Scientist: The target is a response regulator from Aquimarina, or possibly one domain of it.

Its sequence is: MKKVKKILLVDDSTATNFFNKTMVQKTDLVEEVVLAKNGKEALDCLYDTTIPDIIFLDINMPVMNGWEFLTEFEKLDIRFKKSTIILMIGAELAPEDMERVKRIPQIKECRGKTLNKEIVTEIVNKYFENVNSVEYTN

The starting minibinder is: PPPLESLSAAELNAYASRRLEPFNRRRRRRRGRGRNERSERRFIRVLERMIELMDEREERERERERQ

In silico complex, binder last:
């Protein structure tokens, strides 16, 4: 079974990033987990050689919050906008923020602030199909 | 609160999630930010212990399924 290559976890809490990384690693479905503590670090990860398959993005962060990250994400060349984004938020979105979420096609779901193995597995299965990536067989 | 060793893996995850809430809210409590880092490091050791218990619970569940 083909594994997800890279997941990016974006949260300003070291404890939350540690816990979520551990839950992702326990699934054994992901080759690499990268952490970012703000939107700027998250953007820097997108300019790396491997674009994350899934981004778990916390909105309420210092330095560059998740909305500011999304603003910059939308400006990127399409090559950098292939990630599935899962917002890690509570139920406190204002109606304007809900409207913005609906307009960004890379945002697939909103979940609570922490992960477990079941949530990670569900998201991987739902959005990362084990699709054959072989372009040429000859 | 019940002892950690009596909790299932799912209950431990829920418990850890609730214990992480203060760290997710630290922007609302900006005083003592440096102390929050030290408190956060200590809490990471607690999280490591809870993860160990989750692993033990999961292993016991797999063993029971094997009969």
């Amino acid at each position: 079974m083909k594994k997800v290559k890279k997941i990016l976890l974006v949260d300003d809490s070291t404890a939350t990033n540690f816990f979520n990384k551990t839950m992702v690693q326990k699934t054994d479905l992901v080759e690499e987990v990268v952490l970012a503590k703000n939107g700027k670090e998250a953007l820097d990860c997108l300019y790396d050689t491997t674009i994350p398959d899934i981004i778990f993005l916390d909105i309420n962060m210092p330095v560059m919050n998740g909305w500011e990250f999304l603003t910059e994400f939308e400006k990127l060349d399409i090559r950098f906008k292939k990630s599935t984004i899962i917002l890690m938020i509570g139920a406190e979105l204002a109606p304007e923020d809900m409207e913005r979420v609906k307009r960004i096609p890379q945002i697939k779901e909103c979940r609570g602030k922490t992960l477990n193995k079941e949530i990670v597995t569900e998201i991987v299965n739902k959005y990362f199909e084990n699709v054959n990536s072989v372009e040429y067989t000859n | 609160p019940p002892p950690l060793e009596s909790l299932s893996a799912a209950e431990l995850n829920a418990y850890a999630s609730r214990r992480l809430e203060p760290f997710n809210r630290r922007r609302r409590r900006r005083r003592g930010r440096g102390r929050n880092e030290r408190s956060e490091r200590r809490f990471i050791r607690v999280l490591e212990r809870m993860i160990e218990l989750m692993d033990e619970r999961e292993e016991r569940e797999r063993e029971r399924e094997r009969q």

Where does the binder sit?

Colleague: Its two helices cover a helical patch around target Phe18 and Phe19, bordered by target loops carrying Asp12 and Lys113 to Asn116. All structures and outcomes here are computed predictions, with no binding measured.

Scientist: Edits always refer to the binder. What about asparagine 13 to tryptophan, glutamate 40 to threonine and methionine 54 to leucine?

Colleague: Asn13 and Met54 touch target Phe19, Asn13 hydrogen-bonds to the target's Leu115 backbone, and Glu40 to its Ser13, Thr14 and Ala15. This variant is predicted to bind more weakly. No reliable pose emerges to show why.

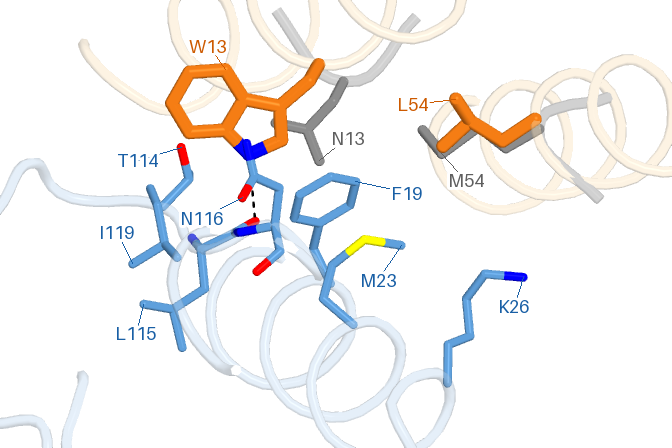
Asparagine 13 to tryptophan and methionine 54 to leucine near target Phe19, with old side chains gray, new ones orange and target residues blue. Dashes in these pictures mark polar contacts in a single prediction; the text goes by what most predictions agree on, which may be fewer bonds.

Scientist: And asparagine 13 to alanine, leucine 20 to valine, glutamate 48 to threonine and glutamate 58 to proline?

Colleague: Asn13 and Leu20 meet target Phe19, Glu48 meets target Phe18, and Glu58 pairs with target Lys26 and Lys117. It is a predicted loss, with no settled placement. Proline may disturb the second helix.

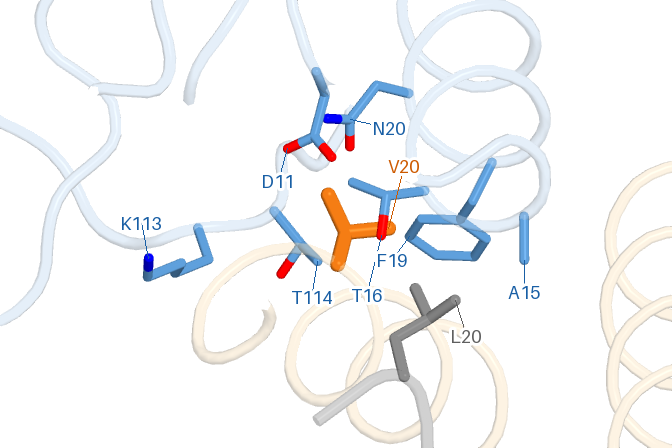
Leucine 20 to valine near target Thr16 and Phe19, overlaid on the earlier pose.

Scientist: Leucine 20 to methionine, asparagine 24 to glutamine, isoleucine 44 to leucine and glutamate 48 to tyrosine?

Colleague: Leu20 and Asn24 contact target Thr16, while Ile44 and Glu48 lie against target Phe18. Together these are predicted to diminish binding. The pose is uncertain, leaving the cause open.

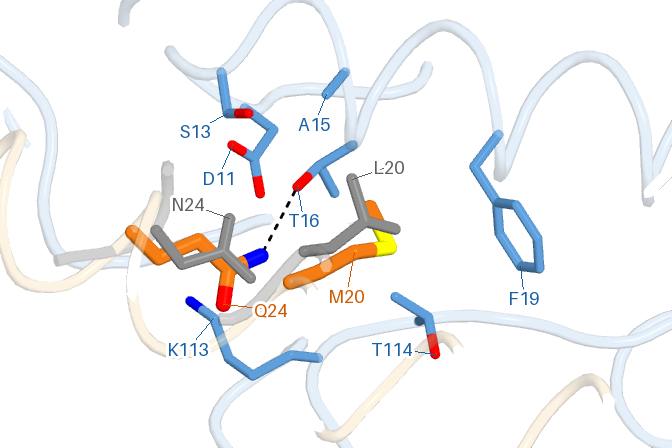
Leucine 20 to methionine and asparagine 24 to glutamine around target Thr16.

Scientist: What of glutamate 40 to threonine, phenylalanine 43 to leucine and methionine 54 to leucine?

Colleague: Glu40 hydrogen-bonds to target Ser13 through Ala15, Phe43 grazes that alanine, and Met54 touches target Phe19. Predicted binding is about unchanged, so the start remains the running best. Thr40 rests on target Thr14 and Leu43 on target Ala15, while Leu54 only brushes target Met23. The glutamate's hydrogen bonds appear dispensable.

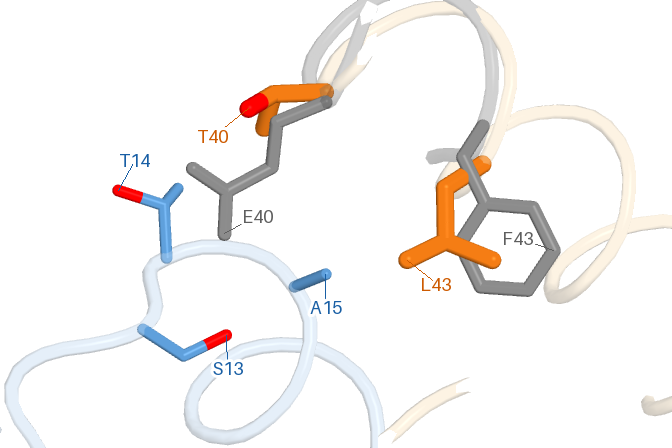
Glutamate 40 to threonine and phenylalanine 43 to leucine beside target Thr14 and Ala15.

Scientist: Leucine 20 to serine, glutamate 48 to proline and glutamate 58 to aspartate?

Colleague: Leu20 covers target Ala15, Thr16 and Phe19, Glu48 touches target Phe18, and Glu58 reaches target lysines. The variant is predicted to bind worse and lacks a dependable pose. Serine probably gives up nonpolar packing, and proline may kink the helix.

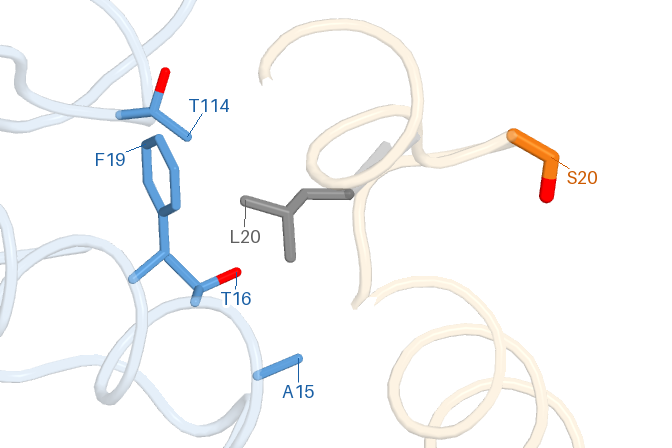
Leucine 20 to serine near target Phe19, overlaid on the earlier pose.

Scientist: How about serine 17 to threonine, arginine 26 to aspartate and leucine 47 to methionine?

Colleague: Ser17 hydrogen-bonds to target Thr114, Arg26 pairs with target Asp12, and Leu47 contacts target Ala15, Phe18 and Phe19. Weaker binding is predicted, without a clear placement. The new aspartate might repel target Asp12.

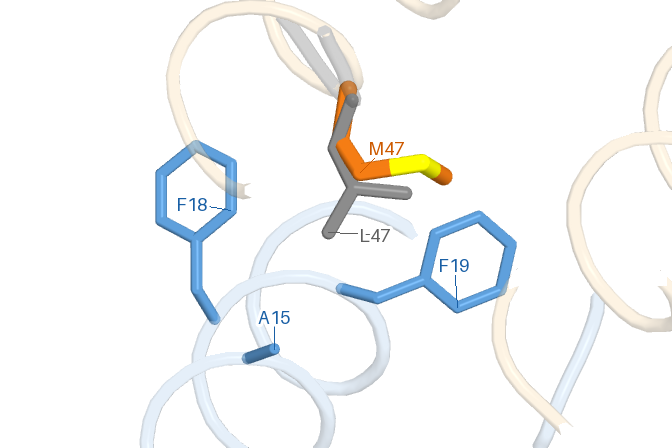
Leucine 47 to methionine beside target Phe18 and Phe19.

Scientist: Asparagine 13 to leucine, alanine 16 to glutamate, arginine 27 to tyrosine and arginine 33 to leucine?

Colleague: Asn13 and Ala16 touch target Phe19, Arg27 forms a salt bridge with target Asp12, and Arg33 has no lasting contact. The result is a predicted loss with unresolved docking. Removing the bridge or putting charge against an aromatic ring could each hurt.

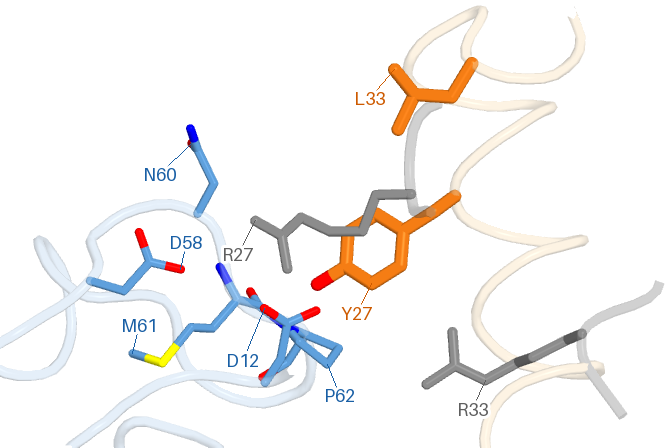
Arginine 27 to tyrosine and arginine 33 to leucine, with target Asp12, Asn60 and Pro62.

Scientist: Glutamate 40 to aspartate, leucine 47 to lysine and glutamate 48 to tryptophan?

Colleague: Glu40 meets target Ser13 through Ala15, and the others lean on target Phe18. This set is predicted to diminish binding. No trustworthy pose results, though burying lysine in a nonpolar patch is plausibly costly.

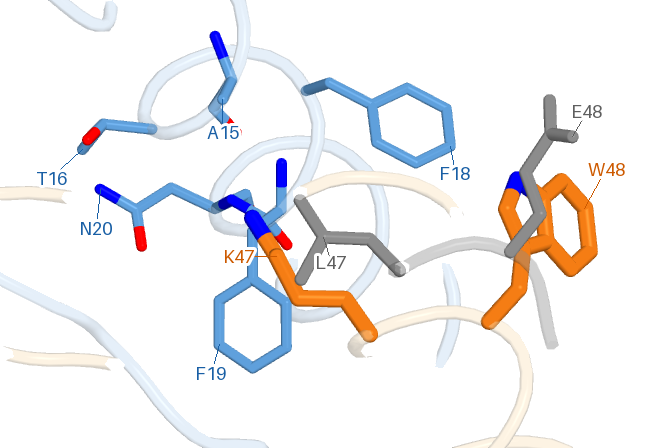
Leucine 47 to lysine and glutamate 48 to tryptophan near target Phe18, overlaid on the earlier pose.

Scientist: Take serine 17 to glycine, asparagine 24 to aspartate, glutamate 40 to lysine and glutamate 48 to aspartate.

Colleague: The old residues contact target Thr114, Thr16, Ser13 and Phe18, respectively. The variant is predicted to bind more weakly, its position uncertain. Glycine may loosen the first helix, but no edit is isolated.

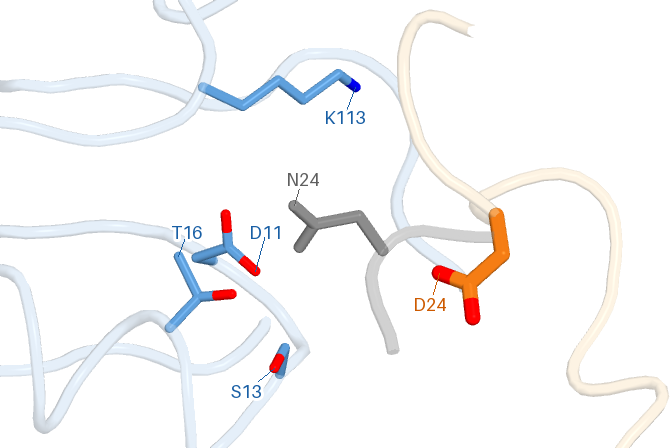
Asparagine 24 to aspartate near target Thr16 and Lys113, overlaid on the earlier pose.

Scientist: Glutamate 40 to asparagine, isoleucine 44 to methionine, glutamate 48 to isoleucine and aspartate 55 to serine?

Colleague: Glu40 and Ile44 touch target Thr14 and Ala15, Glu48 touches target Phe18, and Asp55 pairs with target Lys26. A predicted loss follows, with no firm pose. Giving up that salt bridge may contribute.

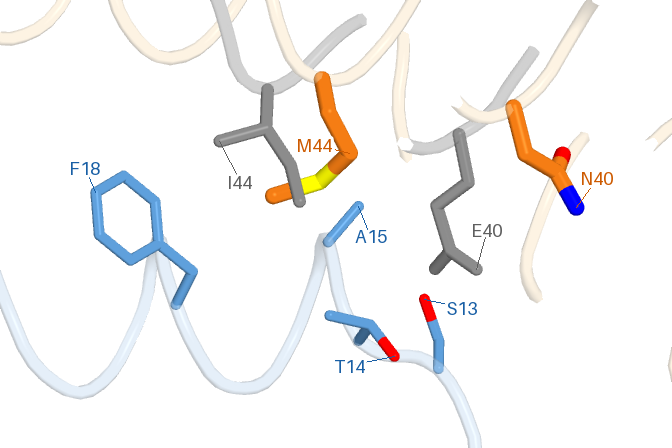
Isoleucine 44 to methionine and glutamate 40 to asparagine near target Thr14 and Phe18.

Scientist: Asparagine 13 to tryptophan, alanine 14 to leucine and alanine 16 to isoleucine?

Colleague: Asn13 and Ala16 touch target Phe19, while Ala14 has no stable contact. This variant is predicted to bind far more tightly and becomes the running best. Trp13 keeps the hydrogen bond to the target's Leu115 backbone and spreads across its Phe19, Thr114, Leu115, Asn116 and Ile119. Ile16 stays on target Phe19, and Leu14 remains unengaged. Larger nonpolar side chains probably bury this patch better. Tryptophan also appears in the first variant's predicted loss, however, so its companions seem to matter.

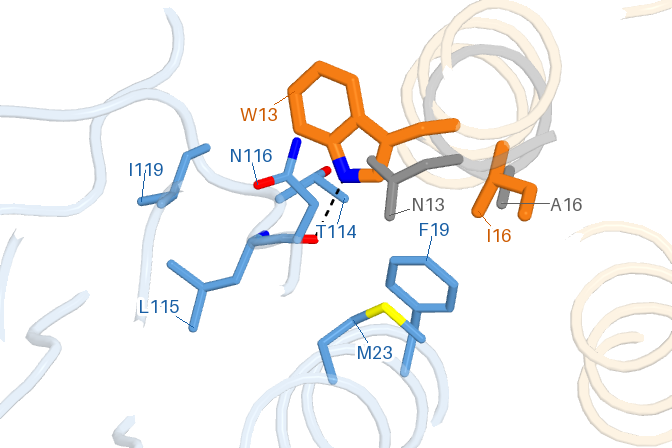
Asparagine 13 to tryptophan and alanine 16 to isoleucine beside target Phe19 and Leu115.

Scientist: From there, leucine 20 to valine, glutamate 40 to leucine and phenylalanine 43 to valine?

Colleague: All border target Ala15, with Leu20 also on target Thr16 and Phe19. The predicted loss is large, and no pose is convincing. The smaller valines may leave gaps, and valine favors helices less.

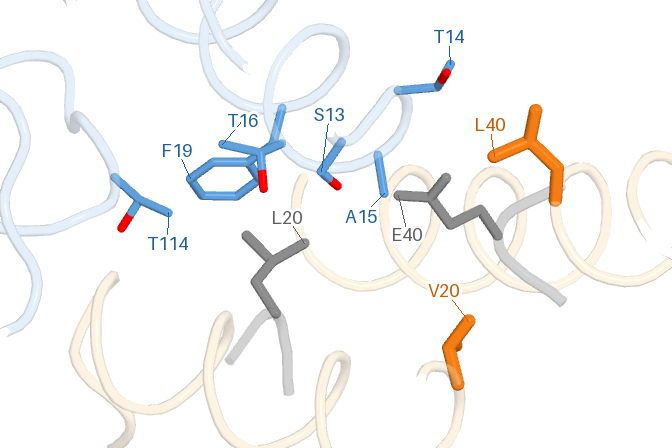
Glutamate 40 to leucine and leucine 20 to valine around target Ala15.

Scientist: Serine 6 to alanine, leucine 20 to isoleucine, glutamate 48 to arginine and arginine 60 to alanine?

Colleague: Leu20 covers target Ala15, Thr16 and Phe19, Glu48 touches target Phe18, and the others make no persistent contact. These are predicted to boost binding, and all carry forward. Ile20 keeps target Thr16 and Phe19, and Arg48 keeps target Phe18. Binder Asn24 gains a hydrogen bond to target Ser13 and binder Arg28 a salt bridge to target Asp12, although binder Leu47 leaves target Phe19. The binder may be shifting to suit the polar edge.

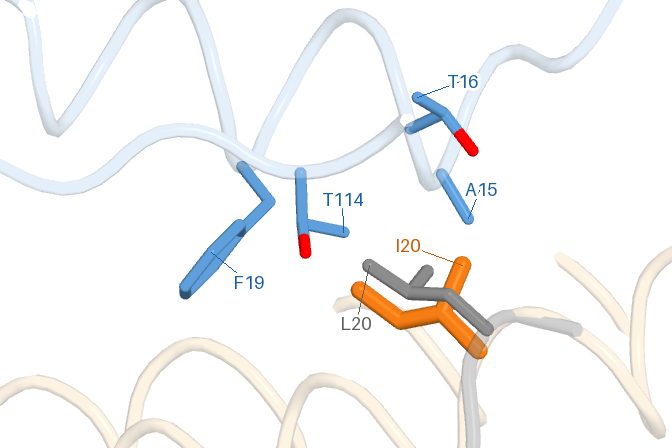
Leucine 20 to isoleucine beside target Thr16 and Phe19.

Scientist: What about isoleucine 16 to arginine, asparagine 24 to glutamine and arginine 27 to glutamine?

Colleague: Ile16 rests on target Phe19, Asn24 hydrogen-bonds to target Ser13 and Thr16, and Arg27 pairs with target Asp12. The variant is predicted to bind much worse, with no settled pose. It likely adds charge at a nonpolar spot while removing it from a useful one.

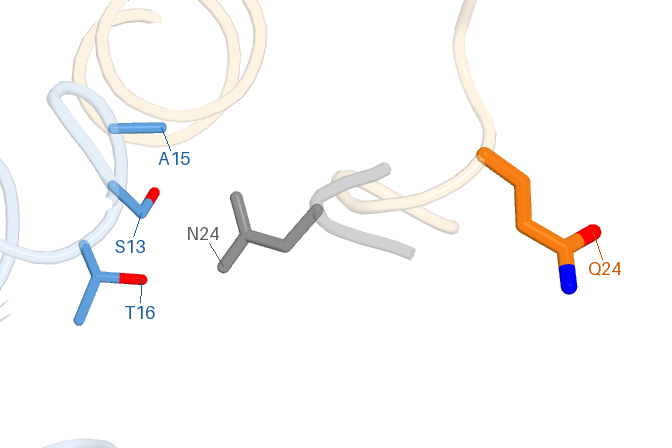
Asparagine 24 to glutamine near target Ser13 and Thr16, overlaid on the earlier pose.

Scientist: Asparagine 24 to tryptophan, arginine 28 to tyrosine and glutamate 40 to aspartate?

Colleague: Asn24 bonds to target Ser13 and Thr16, Arg28 to target Asp12, and Glu40 to the target backbone at Thr14 and Ala15. Far weaker binding is predicted. Trp24 hydrogen-bonds to target Asp12 and Tyr28 touches target Pro62, but Asp40 disengages, and binder Arg27 also loses its bridge to Asp12. The aromatic contacts apparently cannot replace those charge pairs.

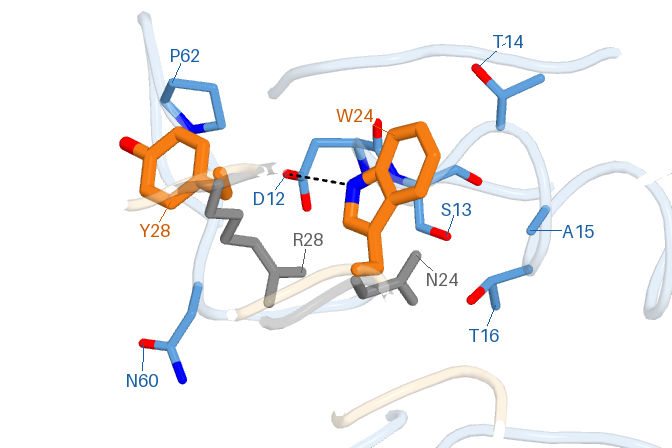
Asparagine 24 to tryptophan and arginine 28 to tyrosine near target Asp12 and Pro62.

Scientist: Serine 17 to asparagine, glutamate 21 to tyrosine, arginine 48 to lysine and glutamate 58 to lysine?

Colleague: Ser17 hydrogen-bonds to target Thr114, Glu21 skims target Lys113, Arg48 lies on target Phe18, and Glu58 pairs with target Lys117. They bring a large predicted loss and an unreliable placement. Lys58 may repel the lysine that glutamate attracts.

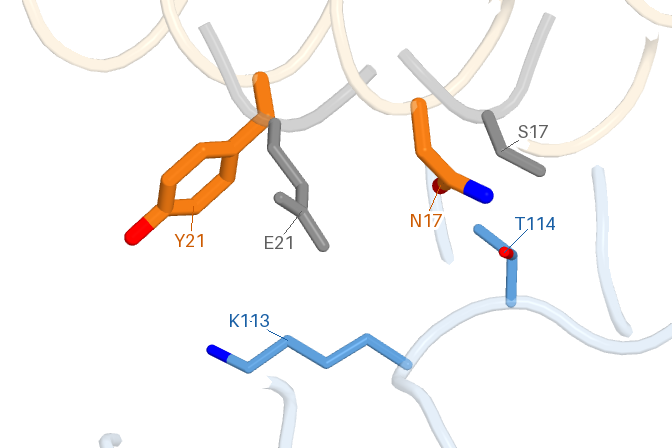
Serine 17 to asparagine and glutamate 21 to tyrosine near target Lys113 and Thr114, overlaid on the earlier pose.

Scientist: And isoleucine 20 to leucine, arginine 27 to glutamine, leucine 47 to asparagine and isoleucine 51 to threonine?

Colleague: Ile20 and Ile51 touch target Phe19, Leu47 touches target Ala15 and Phe18, and Arg27 pairs with target Asp12. This is predicted to diminish binding sharply, leaving no clear pose. Polar side chains at 47 and 51 probably suit the nonpolar center poorly, and the arginine's charge is gone too.

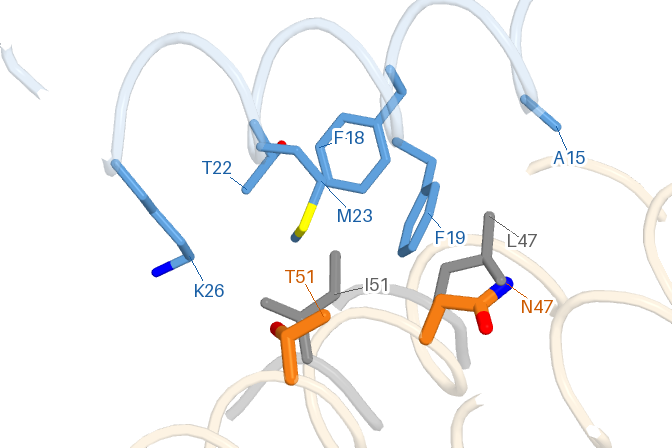
Isoleucine 51 to threonine and leucine 47 to asparagine near target Phe18 and Phe19, overlaid on the earlier pose.

Scientist: Glycine 32 to aspartate, glutamate 40 to threonine and glutamate 65 to alanine?

Colleague: Only Glu40 consistently engages the target, bonding to its Thr14 and Ala15 backbone. A predicted gain makes this the running best. Thr40 simply rests against target Thr14, Asp32 and Ala65 make no lasting contact, and binder Leu47 leaves target Ala15. These contacts do not explain the improvement.

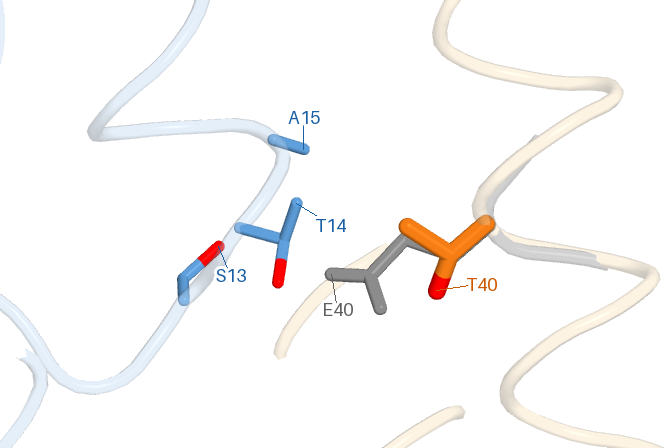
Glutamate 40 to threonine beside target Thr14.

Scientist: Phenylalanine 23 to tryptophan, arginine 27 to tyrosine and isoleucine 51 to alanine?

Colleague: Phe23 touches target Ala15, Arg27 pairs with target Asp12, and Ile51 covers target Phe19, Thr22 and Met23. The variant is predicted to bind far more weakly. Trp23 keeps its partner, but Tyr27 disengages, Ala51 scarcely reaches the target, and binder Ser17 loses its hydrogen bond. Thinner packing and the missing salt bridge are both likely causes.

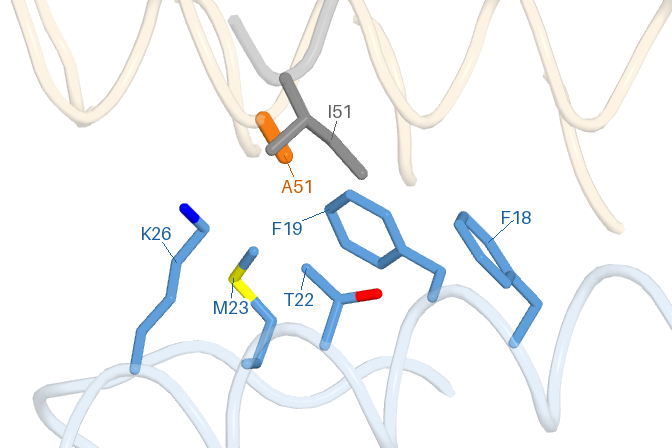
Isoleucine 51 to alanine near target Phe19, Thr22 and Met23.

Scientist: Which design is best overall?

Colleague: The one that adds Asp32, Thr40 and Ala65 to the earlier Trp13, Leu14, Ile16, Ala6, Ile20, Arg48 and Ala60. It has a confidently modelled interface and is predicted to bind far better than the start.

Its sequence is: PPPLEALSAAELWLYISRRIEPFNRRRRRRRDRGRNERSTRRFIRVLRRMIELMDEREEAERERARQ

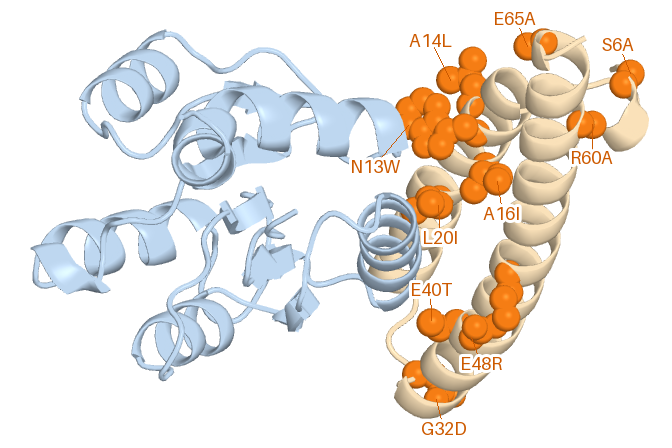
The final complex, with the target pale blue, the binder pale orange and side chains that differ from the start as orange spheres.

Scientist: So what does this target want from a binder?

Colleague: The predictions favor nonpolar cover for target Phe19, supplied by binder Trp13, Ile16, Ile20 and Ile51, with the tryptophan reaching the loop around target Leu115. Binder Ile44, Leu47 and Arg48 cover target Phe18, and binder Phe23 and Phe43 meet target Ala15.

Around that center, they favor small hydrogen-bonding side chains and complementary charges. Binder Ser17 serves target Thr114, and binder Asn24 serves target Ser13 and Thr16. Binder Arg27 and Arg28 face target Asp12, while binder Asp55 and Glu58 face target Lys26 and Lys117. Threonine suffices at binder position 40.

They disfavor binders with charge at 16, polar or small residues at 47 and 51, no arginine at 27, lysine at 58 or prolines within the second helix. Because the edits come in groups, each of these preferences is an inference.